# Side-chain substitutions in a minibinder against a RimI-like acetylase

This site asks a binder to cover a largely helical surface on which aliphatic side chains lie among polar groups and accessible backbone. Burying the former is generally favorable, whereas burying the latter calls for hydrogen-bond partners. The target is a ribosomal protein S18 acetylase RimI-like enzyme from Gammaproteobacteria, and the binder has 75 residues. All structures and outcomes here are computed, and none is measured.

Target sequence: MDNASLKIEIADYHNAAHRAGIITLMSAYALDPMGGGEVLPHEVLMNLCDALAGEVGAITLLAFDGENAVALLTALRGFSTFKCKPLLNIHDVMVLSQYRGQGLSDRMIAVLEEFARCHDYCKLTLEVLANNLSAQRVYQRCGFAPYELDPEQGAATFWQKQLI

Starting binder: DEDREFARHLVRQAKFFFKNRGVTDDALLKFFESVNDGGNDGIFDKYREDVLEELREEFPDQPELLRKLEEIVNR

Structure prediction before any mutation:
């Protein structure tokens, strides 16, 4: 399949085809061994698109091969206090395996970057596993670098505390 | 009806996705079970006939899998 012929769209969370594409691609991502190997719960499958529609600044890109959704990128709004401007954090990037290696992630990121520049977002951010070298190469090619205020202090790490 | 169209697209997209890379029948069944894990007012209840019609269109060569999918939808 020629990657250049694929159509990248900003998803409408109320559009039937876009909702189905998001849900099935997210399910594929979760069920893949690399994604944890677990089915997404009913609540997630049925409510995600409405929840994202209500999330201020949420944006999902879908890549279509004809009528079939084959990749997605979801970004969520954050805020840079130092810049006093919003940012977009790329939360999910999923490409069906037979569509990988063709620059589709690069194209979706470029579309997001254009959108972000037009809407005065100050930067794009993401989290990538330290051992996921192929993803890191893609992101470096797209202009991402590890976050470091001072190289001598090292790169920031991502930490969580579960509340549920 | 946007919800009816969503139910039909869900089946078509699921067929494309789960069979595209040889995803197991078990994974597909788990997905449909999760979608159906609602109550009486779930999308499979409200649009059951539309979903069954679409399933029969999409899985004509896999009668045992189709039977299992229909069983899930008819719960």
């Amino acid at each position: 399949m020629d990657n250049a012929s694929l159509k990248i769209e900003i998803a409408d969370y109320h559009n039937a085809a876009h909702r189905a594409g998001i849900i099935t691609l997210m399910s594929a991502y979760a069920l893949d061994p690399m994604g944890g190997g677990e089915v997404l719960p009913h609540e997630v499958l049925m409510n995600l698109c409405d929840a994202l529609a209500g999330e201020v600044g949420a944006i999902t890109l879908l890549a279509f091969d004809g009528e079939n959704a084959v990749a997605l990128l979801t970004a969520l709004r954050g805020f840079s206090t130092f810049k006093c401007k919003p940012l977009l954090n790329i939360h999910d990037v999923m490409v069906l395996s037979q569509y990988r290696g063709q620059g589709l992630s690069d194209r979706m990121i470029a579309v997001l970057e254009e959108f972000a520049r037009c809407h005065d977002y100050c930067k794009l951010t993401l989290e990538v596993l330290a051992n996921n070298l192929s993803a890191q190469r893609v992101y470096q090619r797209c202009g991402f670098a590890p976050y470091e205020l001072d190289p001598e202090q090292g790169a920031a790490t991502f930490w969580q505390k579960q509340l549920i | 009806d946007e919800d009816r169209e969503f139910a039909r697209h869900l089946v078509r997209q699921a067929k494309f996705f789960f069979k595209n890379r040889g995803v197991t029948d078990d994974a597909l069944l788990k997905f449909f079970e999760s979608v159906n894990d609602g109550g009486n007012d779930g999308i499979f209840d409200k649009y059951r006939e539309d979903v069954l019609e679409e399933l029969r269109e999409e899985f004509p060569d896999q009668p045992e899998l189709l039977r299992k999918l229909e069983e899930i939808v008819n719960r």

Each mutant is built from and compared with the current lead, initially the starting binder. Substituted residues belong to the binder, and their contact partners to the target.

## 1. G22I

Binder Gly22 lies in a loop, without lasting target contact. With isoleucine, predicted binding is stronger, and this mutant becomes the current lead. Ile22 rests against target Leu96 and Gln98, probably burying surface that glycine cannot reach.

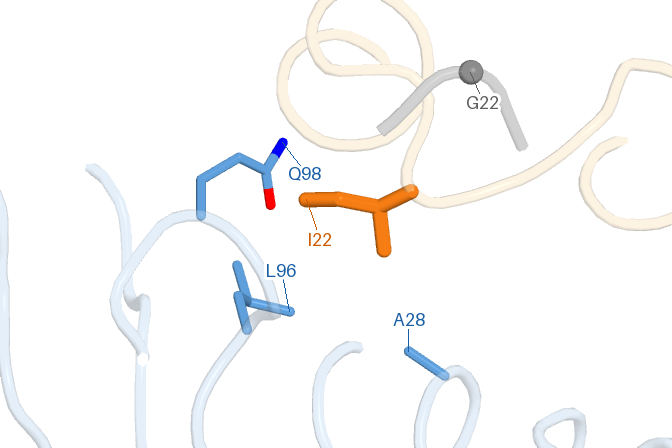
G22I near Ala28, Leu96 and Gln98, with the old binder overlaid on the new pose (old residue gray, new orange, target blue). These views use one predicted model apiece and draw its polar contacts as dashes; the text goes by what most predictions agree on, which may be fewer bonds.

## 2. F31W

Phe31, in the binder's second helix, nestles among target Ile23, Ser27 and Leu45. Tryptophan is predicted to destabilize the complex greatly. It touches Thr24 and hydrogen-bonds to Ser27 but leaves Ile23 and Leu45, suggesting that the indole is too large for their hydrophobic patch.

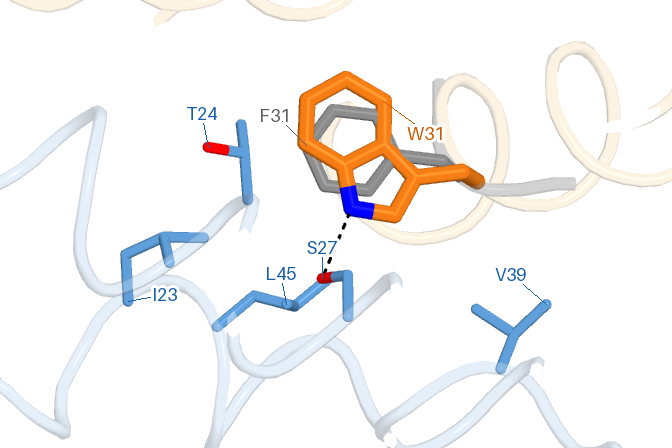
F31W with target Ile23, Thr24, Ser27 and Leu45.

## 3. Q13T, S34M and G38S

All three original residues form hydrogen bonds: Gln13 with target Thr24 and the Ala69 backbone, Ser34 with Leu40 and His42, and Gly38 with His42. The mutant is far inferior by the score. No reliable bound arrangement emerges; disrupted hydrogen bonding is plausible, but no single substitution can be blamed.

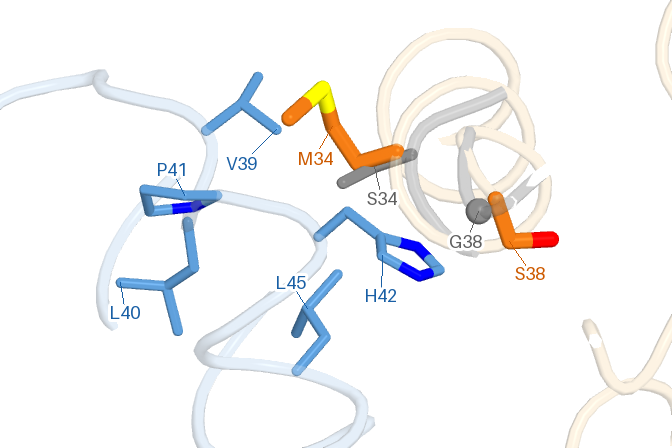
S34M and G38S with target Leu40, Pro41 and His42.

## 4. V35Y

Val35, in the second helix, touches target Met46 and hydrogen-bonds through its backbone to His42. Predicted binding is much weaker with tyrosine. The hydrogen bond survives, but Tyr35 trades Met46 for Leu45, and binder Phe6 also loses Met46, possibly through crowding.

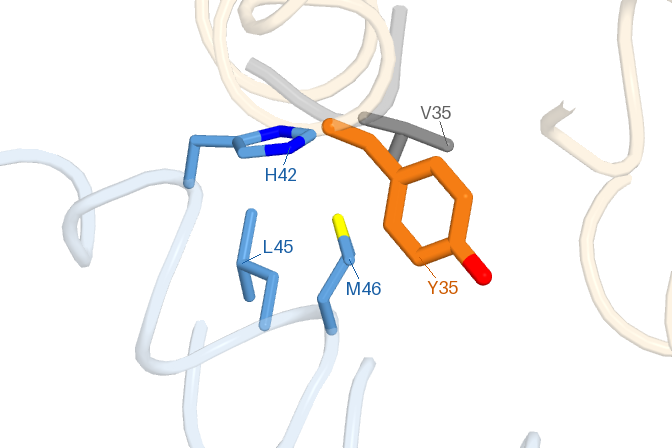
V35Y with target His42, Leu45 and Met46.

## 5. N20I

In the first helix, the backbone of Asn20 hydrogen-bonds to target Gln98. Isoleucine leaves predicted binding about the same and is not retained. Ile20 leans against Gln98, while the hydrogen bond and binder Ile22's contact with Gln98 disappear, so the changes may cancel.

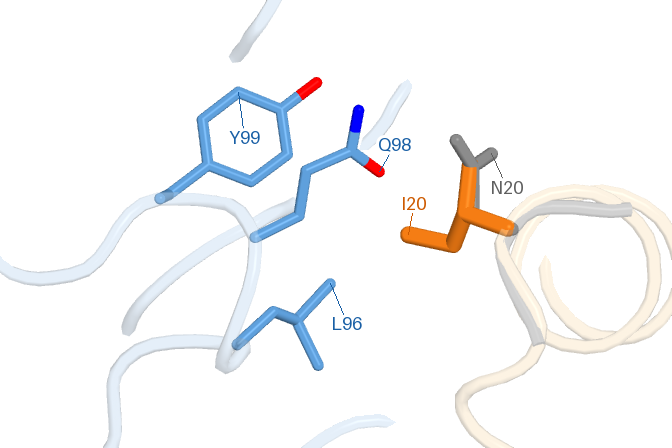
N20I with target Leu96, Gln98 and Tyr99.

## 6. F17Q

Phe17, in the first helix, covers target Thr24, Leu25, Ala28 and Leu96. Glutamine is predicted to stabilize the complex and joins G22I in the current lead. Gln17 hydrogen-bonds to the Thr24 backbone and binder Val23 reaches Ala28, although binder Gln13 loses its hydrogen bond to Thr24. A smaller, more polar residue apparently suits this spot.

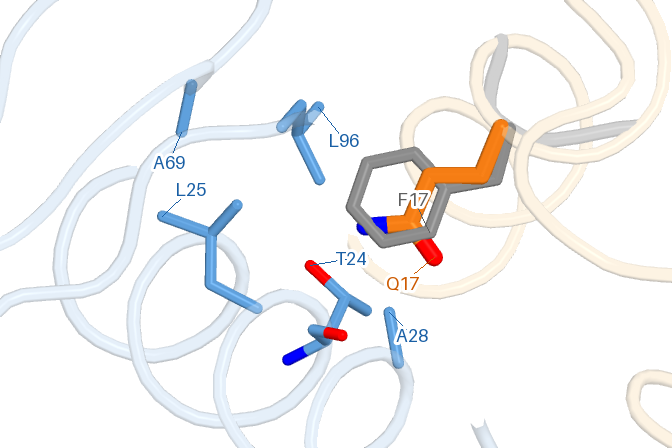
F17Q with target Thr24, Leu25, Ala28 and Leu96.

## 7. H9G, F18Y and A27Q

In the first helix, His9 touches target Ala16 and Ala17, while Phe18 has no persistent partner; Ala27, in the second, touches Leu31. The mutant is superior by the score, and all three substitutions carry forward. Gly9 only grazes Ala20, Tyr18 stays unengaged, and Gln27 adds a hydrogen bond to the Leu31 backbone. That bond may help, as may binder Phe6 newly reaching Ile23, but the contributions cannot be separated.

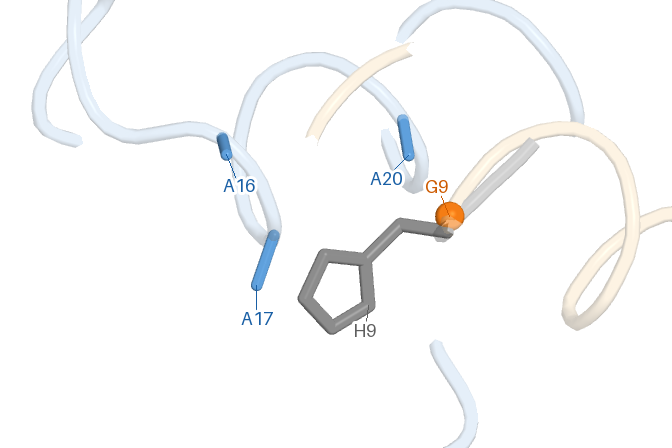
H9G with target Ala16, Ala17 and Ala20.

## 8. E2R

Glu2, early in the first helix, hydrogen-bonds to the backbone of target Ala16. The charge reversal is roughly level by the score, so glutamate stays. Arg2 lies against His14, Ala16 and Arg19, but repulsion from Arg19 and the missing hydrogen bond may offset that packing.

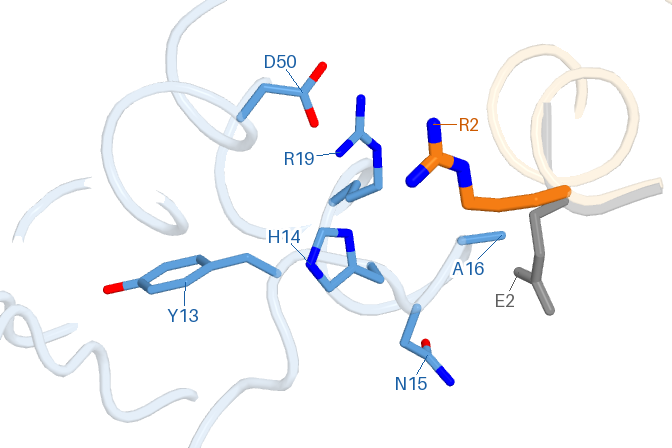
E2R with target His14, Ala16 and Arg19.

## 9. Q17H

Binder Gln17 touches target Thr24 and hydrogen-bonds to its backbone. Predicted binding hardly changes with histidine, and the current lead stands. His17 contacts Thr24, Leu25 and Leu96, and binder Asp3 gains a salt bridge to Arg19, perhaps compensating for the lost bond.

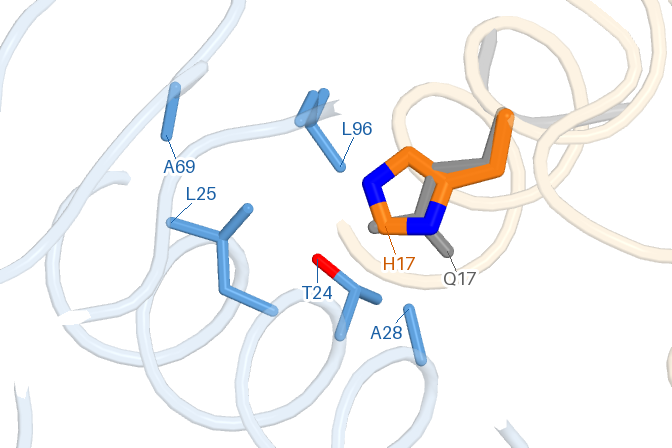
Q17H with target Thr24, Leu25 and Leu96.

## 10. F6L

From the first helix, Phe6 spans target Ala16, Arg19, Ala20, Ile23 and Met46. Leucine is comparable by the score and is not adopted. It keeps only Arg19 and Ala20, so the contacts do not readily explain the tolerance.

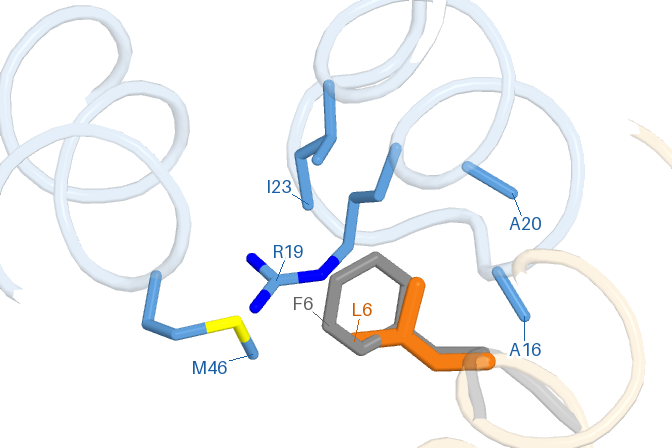
F6L with target Arg19, Ala20, Ile23 and Met46.

## 11. F6A, N20Y and I22L

Binder Phe6 covers the patch around target Ala20, Asn20 engages Gln98, and Ile22 touches Leu96 and Gln98. Together, the substitutions make predicted binding much weaker. Ala6 reaches only Ala16, Tyr20 touches Gln98 without the backbone hydrogen bond, and Leu22 keeps only Leu96. Losses at both ends of the first helix may add up.

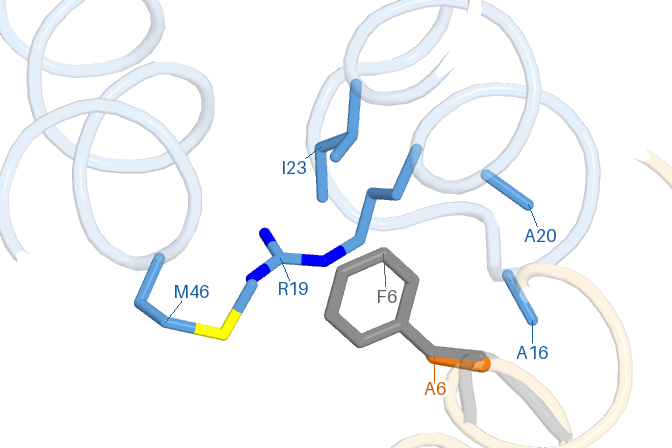
F6A from the triple mutant, with target Ala16, Arg19 and Ala20.

## 12. D37E

Asp37, late in the second helix, lies against target His42. Lengthening it has little predicted effect, and aspartate is kept. Glu37 preserves both charge and contact, which probably explains the tie.

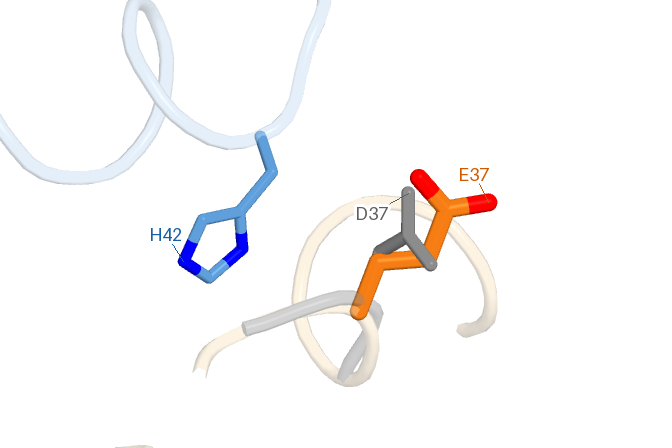
D37E with target His42.

## 13. V35F

Binder Val35 sits against target Met46, its backbone bonded to His42. Phenylalanine is inferior by the score. Although the ring adds contacts with Ile23 and Leu45, binder Phe6 loses Met46, as it does with Tyr35. An aromatic residue here seems to disturb neighboring packing.

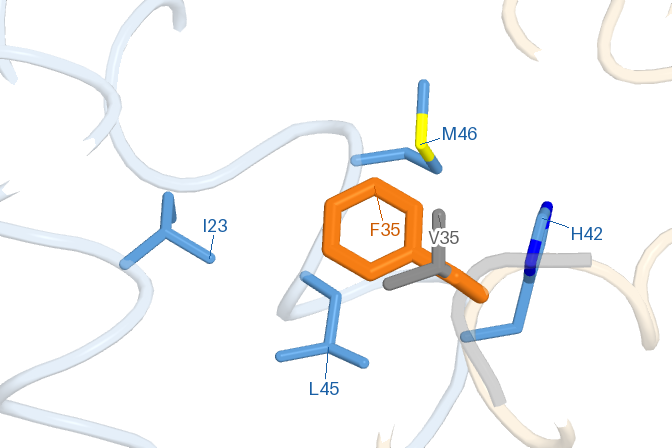
V35F with target Ile23, His42, Leu45 and Met46.

## 14. I22T

Loop residue Ile22 contacts target Leu96 and Gln98. Threonine gives similar predicted binding and does not replace it. Thr22 retains only Leu96, suggesting that reaching this leucine provides much of the advantage over glycine.

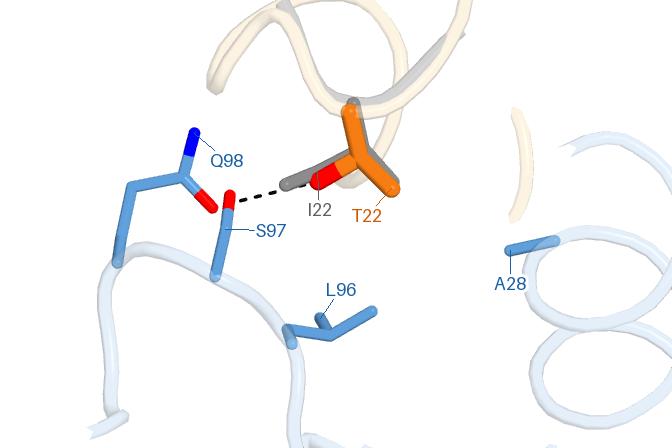
I22T with target Leu96, Ser97 and Gln98.

## 15. F6L, Q17L and V35F

Binder Phe6 and Val35 share target Met46, while Gln17 bonds to the Thr24 backbone. The combination is predicted to destabilize the complex severely. Leu6 keeps Arg19 and Ala20, Leu17 touches Thr24 and Leu96 without hydrogen bonding, and Phe35 again reaches Ile23 and Leu45. The penalty exceeds that of V35F alone, implicating either Q17L or interplay among the substitutions.

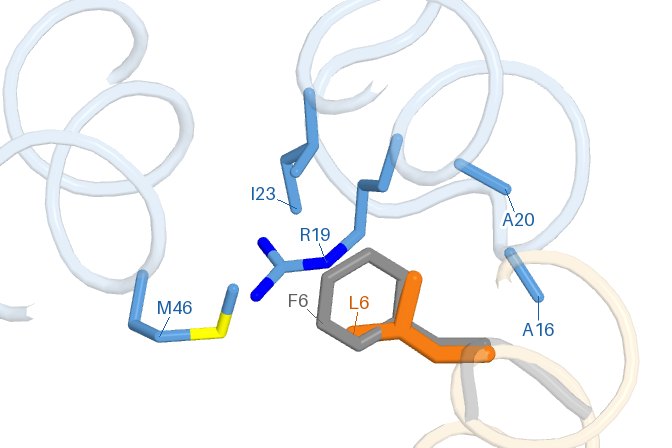
F6L from the triple mutant, with target Arg19, Ala20 and Met46.

## 16. F16L

Phe16, in the first helix, rests on target Asn68, Val70 and Tyr99. Predicted binding is weaker with leucine. Only Asn68 remains in contact, and binder Asn20 loses its backbone bond to Gln98. The broad ring probably bridges a surface that leucine cannot.

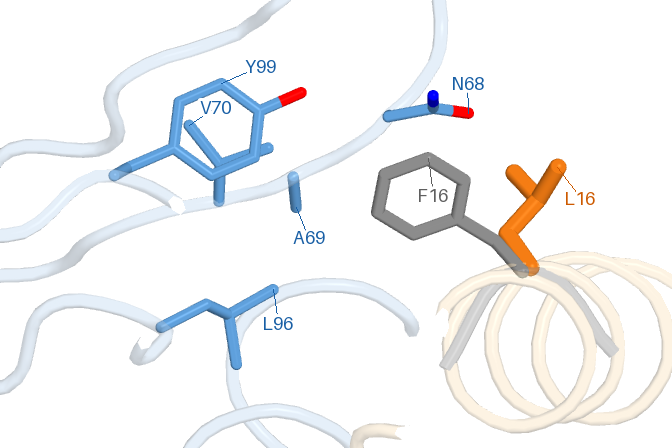
F16L with target Asn68, Val70 and Tyr99.

## 17. F6A

Binder Phe6, which extends from target Ala16 to Ile23 and Met46, is now the only residue changed. Alanine proves inferior by the score. It touches just Ala16; since leucine is tolerated, covering Arg19 and Ala20 seems more important than aromaticity. The drop is smaller than in mutant 11, suggesting that the accompanying substitutions contribute there.

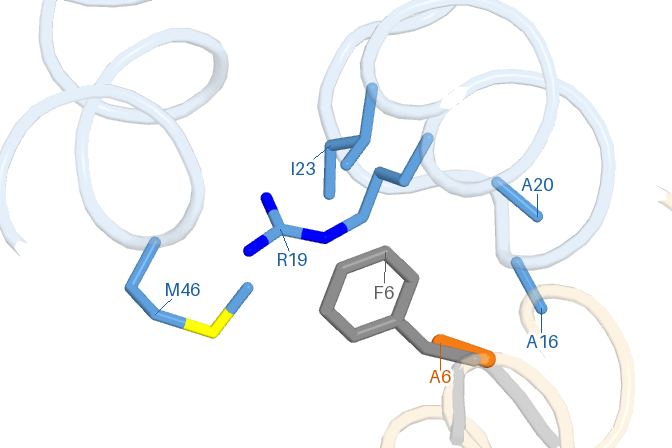
F6A with target Ala16, Arg19, Ala20 and Ile23.

## 18. L10N, K30W and F31W

Binder Leu10 touches target Ala20 and Ile23, Lys30 touches Val39, and Phe31 contacts Ile23, Thr24, Ser27 and Leu45. Predicted binding is far weaker for this mutant. The binder cannot be placed with confidence, leaving its contacts unknown. F31W is very costly alone in an earlier lead, but the other substitutions are never isolated.

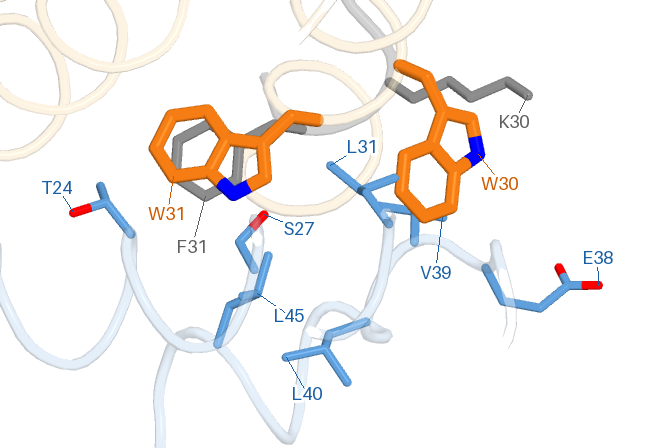
K30W and F31W overlaid on the earlier design's pose, with target Thr24, Ser27, Val39 and Leu45.

## The final design and what the target favors

The best design is mutant 7, which carries H9G, F17Q, F18Y, G22I and A27Q. Its modelled interface is confident, and its predicted binding is far stronger than that of the starting binder.

Final binder: DEDREFARGLVRQAKFQYKNRIVTDDQLLKFFESVNDGGNDGIFDKYREDVLEELREEFPDQPELLRKLEEIVNR

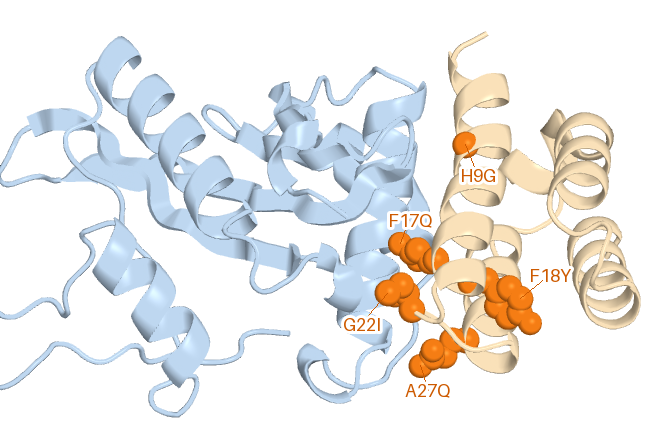
The final complex, with the target pale blue, the binder pale orange and side chains that differ from the start as orange spheres.

The predictions favor hydrophobic side chains matched to the available space. On the binder, that means phenylalanine or leucine at position 6 over target Arg19 and Ala20, Phe16 against Val70 and Tyr99, Phe31 against Ile23 and Leu45, and compact Val35 beside Met46. Position 22 benefits from a side chain that reaches Leu96, whether isoleucine or threonine.

They also favor glutamine or histidine over phenylalanine at binder position 17. Binder Gln13, Gln27 and Ser34 hydrogen-bond to the target backbone and appear worth keeping, although none is tested alone. Positions 2, 20 and 37 tolerate the single substitutions tried. The predictions disfavor tryptophan at 31, aromatic rings at 35, alanine at 6 and leucine at 16.